The target was the tail assembly chaperone: MADKITPTLTLAGLNKLDGAAEATPFMFGLANKVIKFPDPLGLSPEEGEALLVDLTGGKKATEIIRRWLSAEDAEIVVKRLTLRQLVLLIKAASQHYEASLGNAGEGHASTTA

The starting antibody Fv, numbered sequentially along each chain, was: VH: QVQLVQSGAEVKKPGSSVKVSCKASGGSFNFGLISWVRQAPGQGLEWMGSIVPILGITNYAQKFQGRVTITADESTSTAYMELSSLRSEDTAVYYCARYLYASNGHWGQGTLVTVSS VL: DIQMTQSPSSVSASVGDRVTITCRASQGIGFSINWYQQKPGKAPKLLIYATDILQSGVPSRFSGSGSGTDFTLTISSLQPEDFATYYCQQYESKWTFGQGTKVEIK

All structures and binding changes here were computed by a predictive model, not measured.

## Mutant 1

VH Y99V and Y101I were combined with VL A50M. Tyr99 had packed on target Thr56, Tyr101 on Leu55, Ile64, Val87 and Ile90, and Ala50 had grazed Val87. The substitutions greatly weakened predicted binding. No reliable pose emerged, though isoleucine may have underfilled Tyr101's hydrophobic site.

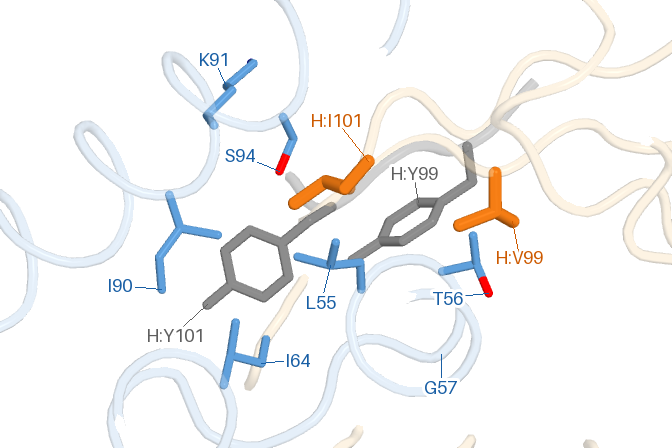
VH Y101I and Y99V near target Leu55, Thr56 and Ile90, with old side chains gray, new ones orange and target residues blue. Each close-up shows one of several predicted models, with close polar atoms joined by dashes; the discussion ignores those that don't recur across predictions.

## Mutant 2

VH Y99R, L100I and A102L replaced residues touching target Thr56, Ser94/Glu98 and Lys91, respectively. Per the model, they probably lowered affinity. An uncertain pose left the cause unresolved.

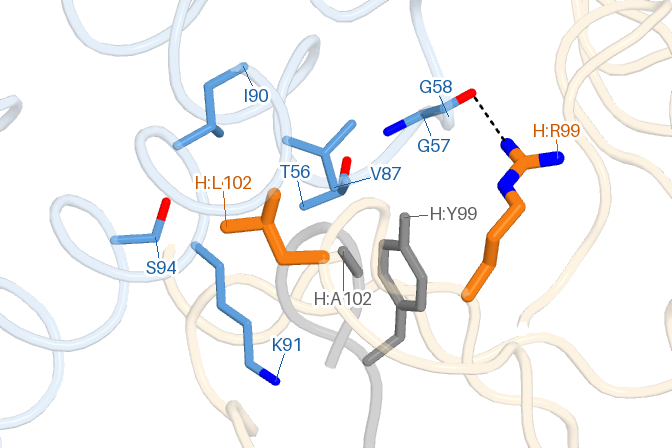
VH A102L and Y99R near target Thr56 and Lys91.

## Mutant 3

VH I57F enlarged a residue grazing target Val53, while Y99F removed the hydroxyl from the ring against Thr56. Predicted affinity sank below the parent sequence's. Without a dependable pose, neither substitution could be blamed.

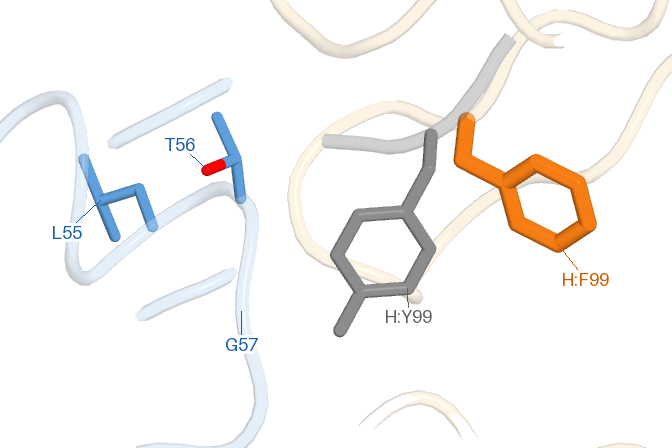
VH Y99F, overlaid on the parent pose, near target Thr56.

## Mutant 4

VH F31L, L55A and I57Q came together. Phe31 had covered a patch including target Leu41, Leu52 and Tyr97, Leu55 had touched Glu49 and Leu52, and Ile57 had skimmed Val53. The combination weakened predicted binding. Its pose was uncertain, but all three substitutions reduced nonpolar surface, a plausible cost.

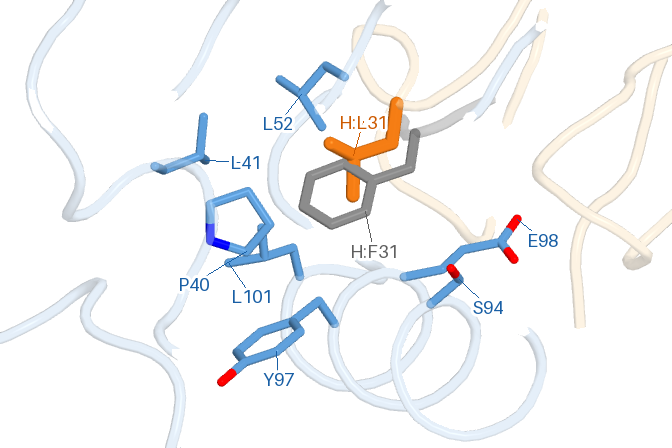
VH F31L near target Leu41, Leu52 and Tyr97.

## Mutant 5

VH S28E altered a serine brushing target Glu98, while Y101I again replaced the ring against Leu55 and Ile64. The model suggested lower affinity and gave no trustworthy pose. Charge repulsion or lost aromatic packing could have contributed.

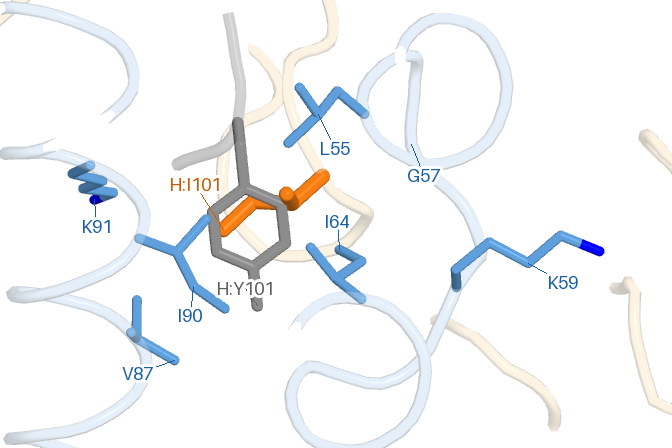
VH Y101I near target Leu55, Ile64 and Ile90.

## Mutant 6

VH F31W, Y99P and L100F changed residues resting on target Leu52, Thr56 and Ser94, respectively. Predicted affinity fell far below the parent sequence's. No pose was convincing; larger rings might have crowded the interface, or proline distorted CDR-H3.

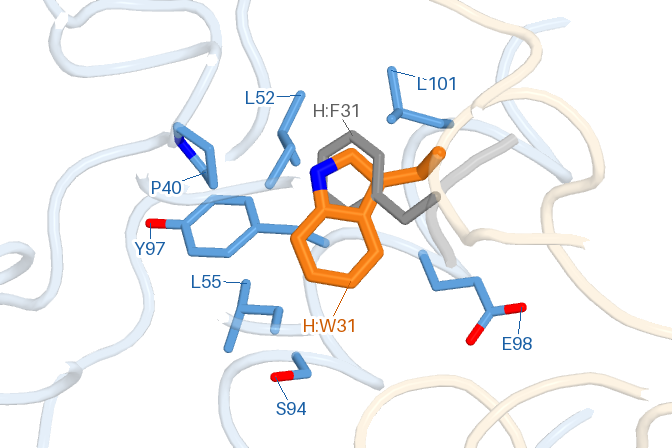
VH F31W near target Leu52 and Tyr97.

## Mutant 7

VH F31I, V52I and I57K replaced the ring on target Leu52 and Tyr97, a valine on Thr56 and an isoleucine grazing Val53. They strengthened predicted binding, and this mutant became the parent sequence. Ile31 kept Leu52, Tyr97 and Glu98 but covered less surface, while Ile52 and Lys57 both packed on Val53. Their longer side chains may have filled a gap there.

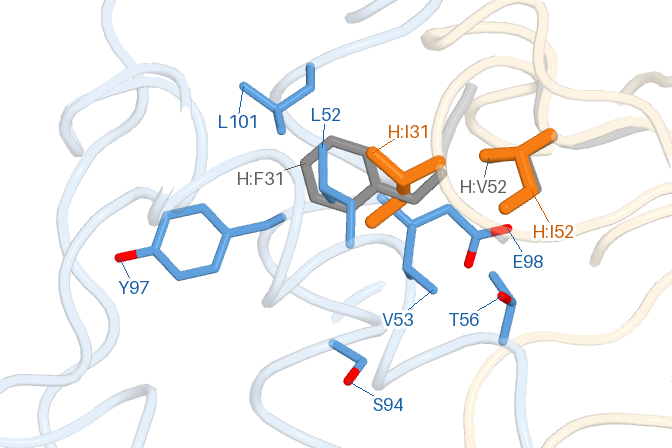
VH F31I and V52I near target Leu52, Val53 and Thr56.

## Mutant 8

VH L55F accompanied VL Y91N. Leu55 had contacted target Glu49 and Leu52, and Tyr91 had packed on Gly58 with a backbone hydrogen bond. According to the model, affinity probably dropped. The pose was too uncertain to explain why.

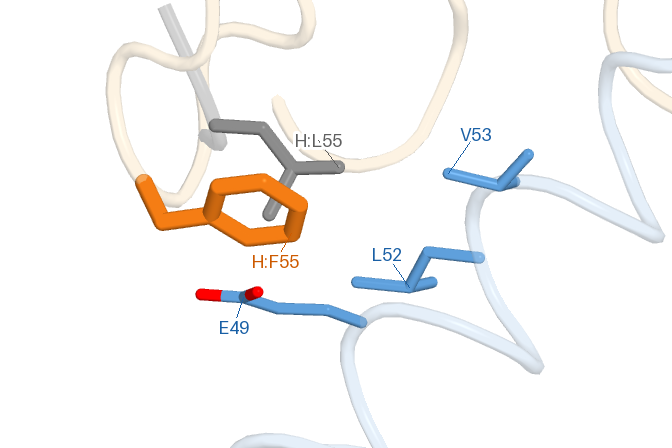
VH L55F near target Glu49 and Leu52.

## Mutant 9

VH N30R and I54V replaced an asparagine skimming target Leu101 and Gly102 and an isoleucine against Leu41. Predicted affinity rose above the parent sequence's, and both were kept. Arg30 formed a salt bridge with Asp39, hydrogen-bonded to Ala21's backbone and packed on Leu41, Glu98 and Ser100. The backbones of Arg30 and VH Gly32 also bonded to Glu98. Since Val54 merely retained Leu41, arginine's reach and charge offered the likelier explanation.

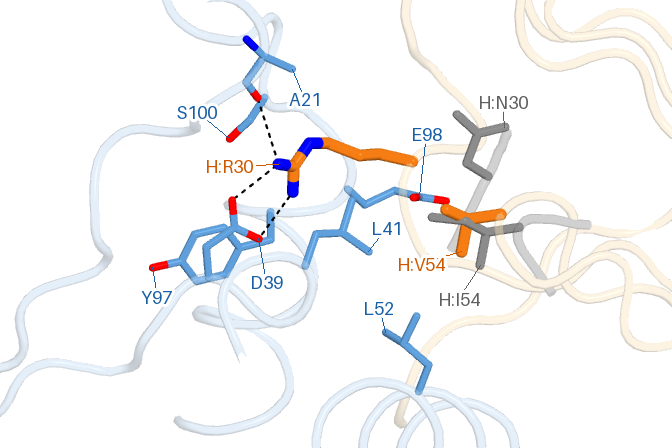
VH N30R and I54V near target Asp39, Leu41 and Glu98.

## Mutant 10

VH G32Y and V54I joined VL Y91T. Gly32 had hydrogen-bonded to target Glu98, Val54 had touched Leu41, and Tyr91 had bonded to Gly58. These substitutions sharply weakened predicted binding. Tyr32 still engaged Glu98, Ile54 kept Leu41 and Thr91 bonded to Gly57, but the pose shifted, costing VH Arg30, Ile31 and Arg98 some packing. A ring in place of glycine may have displaced CDR-H1.

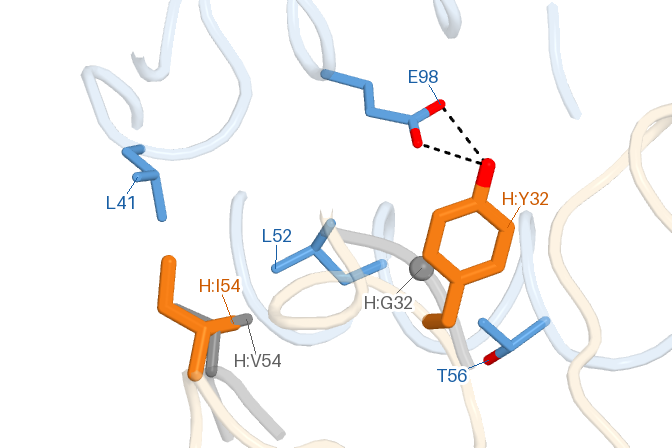
VH G32Y and V54I near target Leu41 and Glu98.

## Mutant 11

VH F29T and R30L were paired with VL D52E. Phe29 had brushed target Glu98, while Arg30 and Asp52 had formed salt bridges with Asp39 and Arg84. Modelled affinity declined. Thr29 still brushed Glu98, but Leu30 and Glu52 held no stable contacts, and CDR-H1's backbone bonds to Glu98 vanished. These lost polar interactions probably mattered.

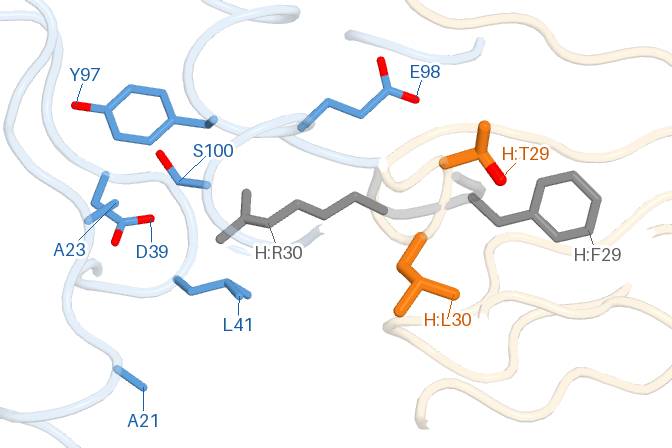
VH R30L and F29T near target Asp39 and Glu98.

## Mutant 12

VL I29D alone replaced a CDR-L1 residue with no lasting target contact. Predicted affinity climbed above the parent sequence's, so Asp29 was retained. It only grazed target Lys60, while VL Ile53 regained packing on Arg84. Charge attraction may have helped, although such sparse contacts explained little.

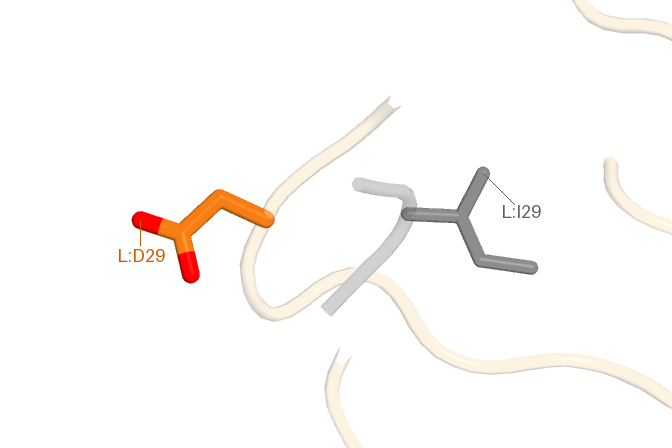
VL I29D, with the old binder overlaid on the new pose and no target residue close enough to draw.

## Mutant 13

VL F31Y, Y91I and S93N came next. Phe31 had lacked a stable contact, Tyr91 had packed on target Gly58, and Ser93 had skimmed Gly57. They strengthened predicted binding and entered the parent sequence. Tyr31 brushed Gly58, Ile91 packed on Gly57, and Asn93 made a backbone-to-backbone hydrogen bond with Gly57. Glycines leave their backbone accessible, so CDR-L3 may have settled closer to this loop.

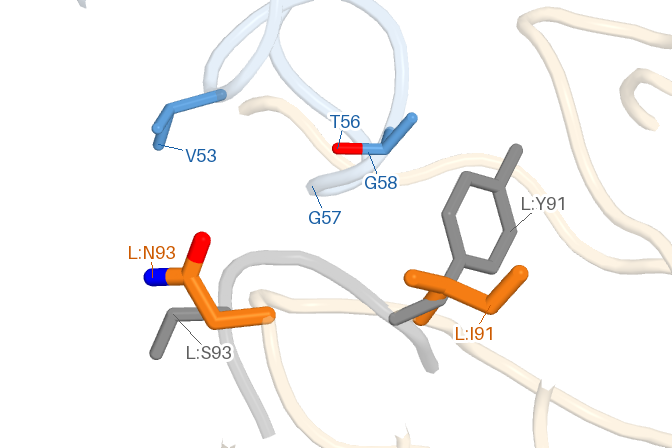
VL Y91I and S93N near target Gly57 and Gly58.

## Mutant 14

VH R30S, I31F and T58V replaced the arginine paired with target Asp39, the isoleucine on Leu52 and Tyr97, and a threonine without stable contacts. Per the model, affinity probably fell steeply. Phe31 packed broadly, but Ser30 only grazed Leu101 and Val58 stayed unengaged. Nonpolar packing apparently could not replace the lost salt bridge and CDR-H1 backbone bonds to Glu98.

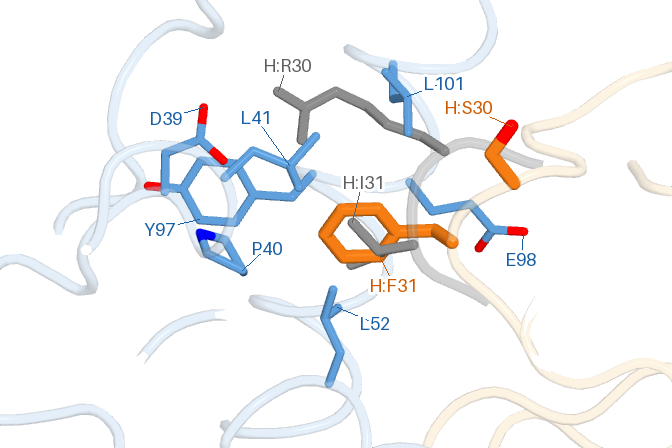
VH I31F and R30S near target Asp39, Leu41 and Tyr97.

## Mutant 15

VH G27Y, R30Q and Y101W altered a glycine skimming target Glu98, the partner of Asp39, and the ring against Leu55. Predicted affinity sank well below the parent sequence's. Tyr27 packed on Glu98, and Trp101 kept tyrosine's contacts while adding Ala61 and Lys59. Gln30, however, only brushed Leu41, and CDR-H1's backbone bonds to Glu98 disappeared, as did VH Ser103's bond to Gln95. Losing arginine again seemed the likeliest cause.

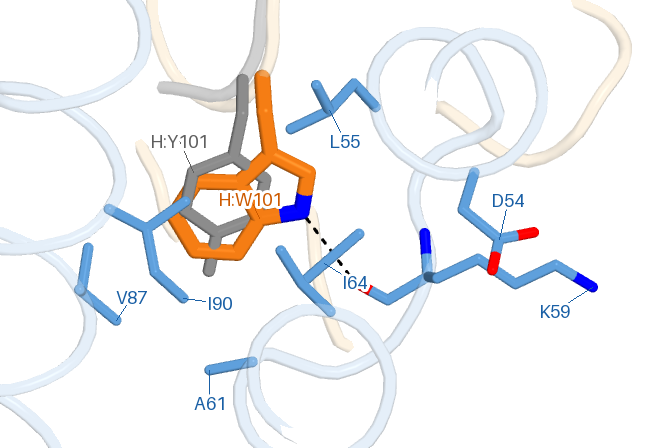
VH Y101W near target Leu55, Lys59 and Ala61.

## Mutant 16

VH L33K, L100V and Y101E replaced residues packing on target Thr56, Leu55/Ser94/Glu98 and the hydrophobic site around Ile64, respectively. They markedly weakened predicted binding. Lys33 added a hydrogen bond to Thr56, but Val100 kept only Ser94, and Glu101 lost Val87. Reduced packing and a charge among nonpolar side chains were plausible penalties.

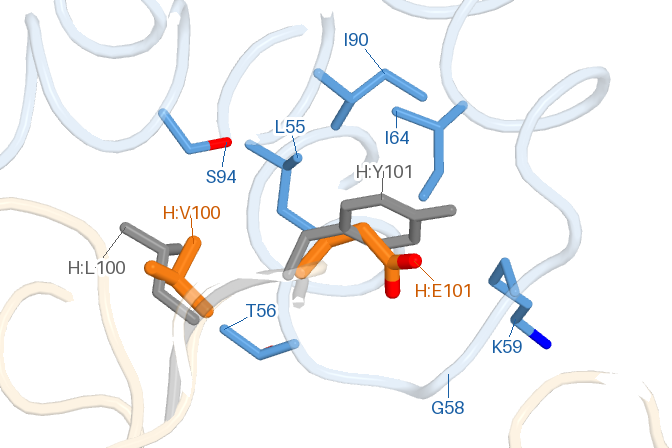
VH Y101E and L100V near target Leu55, Ile64 and Ser94.

## Mutant 17

VH G27K and V54T accompanied VL I91V. Gly27 had grazed target Glu98, Val54 had brushed Leu41 and Leu52, and Ile91 had packed on Gly57. The model pointed to lower affinity. All three new residues made only glancing contacts, while VH Arg30 lost Glu98 and Ile31 lost Leu41. Both CDR-H1 and CDR-L3 may have loosened.

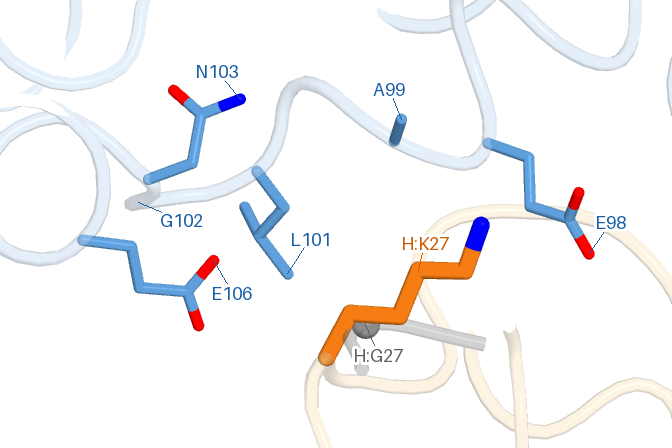
VH G27K near target Glu98 and Ala99.

## The resulting design

Mutant 13 was best overall, with a confidently modelled interface and far stronger predicted binding than the start. It carried VH N30R, F31I, V52I, I54V and I57K, plus VL I29D, F31Y, Y91I and S93N.

Its sequence was: VH: QVQLVQSGAEVKKPGSSVKVSCKASGGSFRIGLISWVRQAPGQGLEWMGSIIPVLGKTNYAQKFQGRVTITADESTSTAYMELSSLRSEDTAVYYCARYLYASNGHWGQGTLVTVSS VL: DIQMTQSPSSVSASVGDRVTITCRASQGDGYSINWYQQKPGKAPKLLIYATDILQSGVPSRFSGSGSGTDFTLTISSLQPEDFATYYCQQIENKWTFGQGTKVEIK

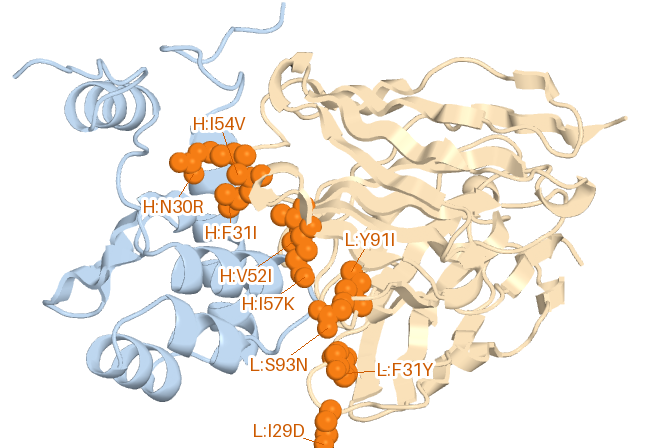
The final complex, with the target pale blue, the binder pale orange and substituted side chains as orange spheres.

The predictions favored a long, positively charged side chain at VH 30 to reach target Asp39, with the backbone of VH 30–32 bonding to Glu98 and VH Arg98 pairing with that same glutamate. They also favored nonpolar packing: VH Ile31 on target Leu41, Leu52 and Tyr97, VH Ile52 and the Lys57 stem on Val53, VH Tyr99 on Thr56, VH Leu100 on Leu55 and Ser94, and VH Tyr101 among Leu55, Ile64, Val87 and Ile90. On VL, they favored Asp29 near target Lys60, and Ile91 and the Asn93 backbone against Gly57.

They disfavored mutants that replaced VH Arg30 or Tyr99, put a ring at VH 32, shortened VH Leu100 or placed a charge at VH 101. Because only VL I29D was tested alone, these individual preferences remained inferences.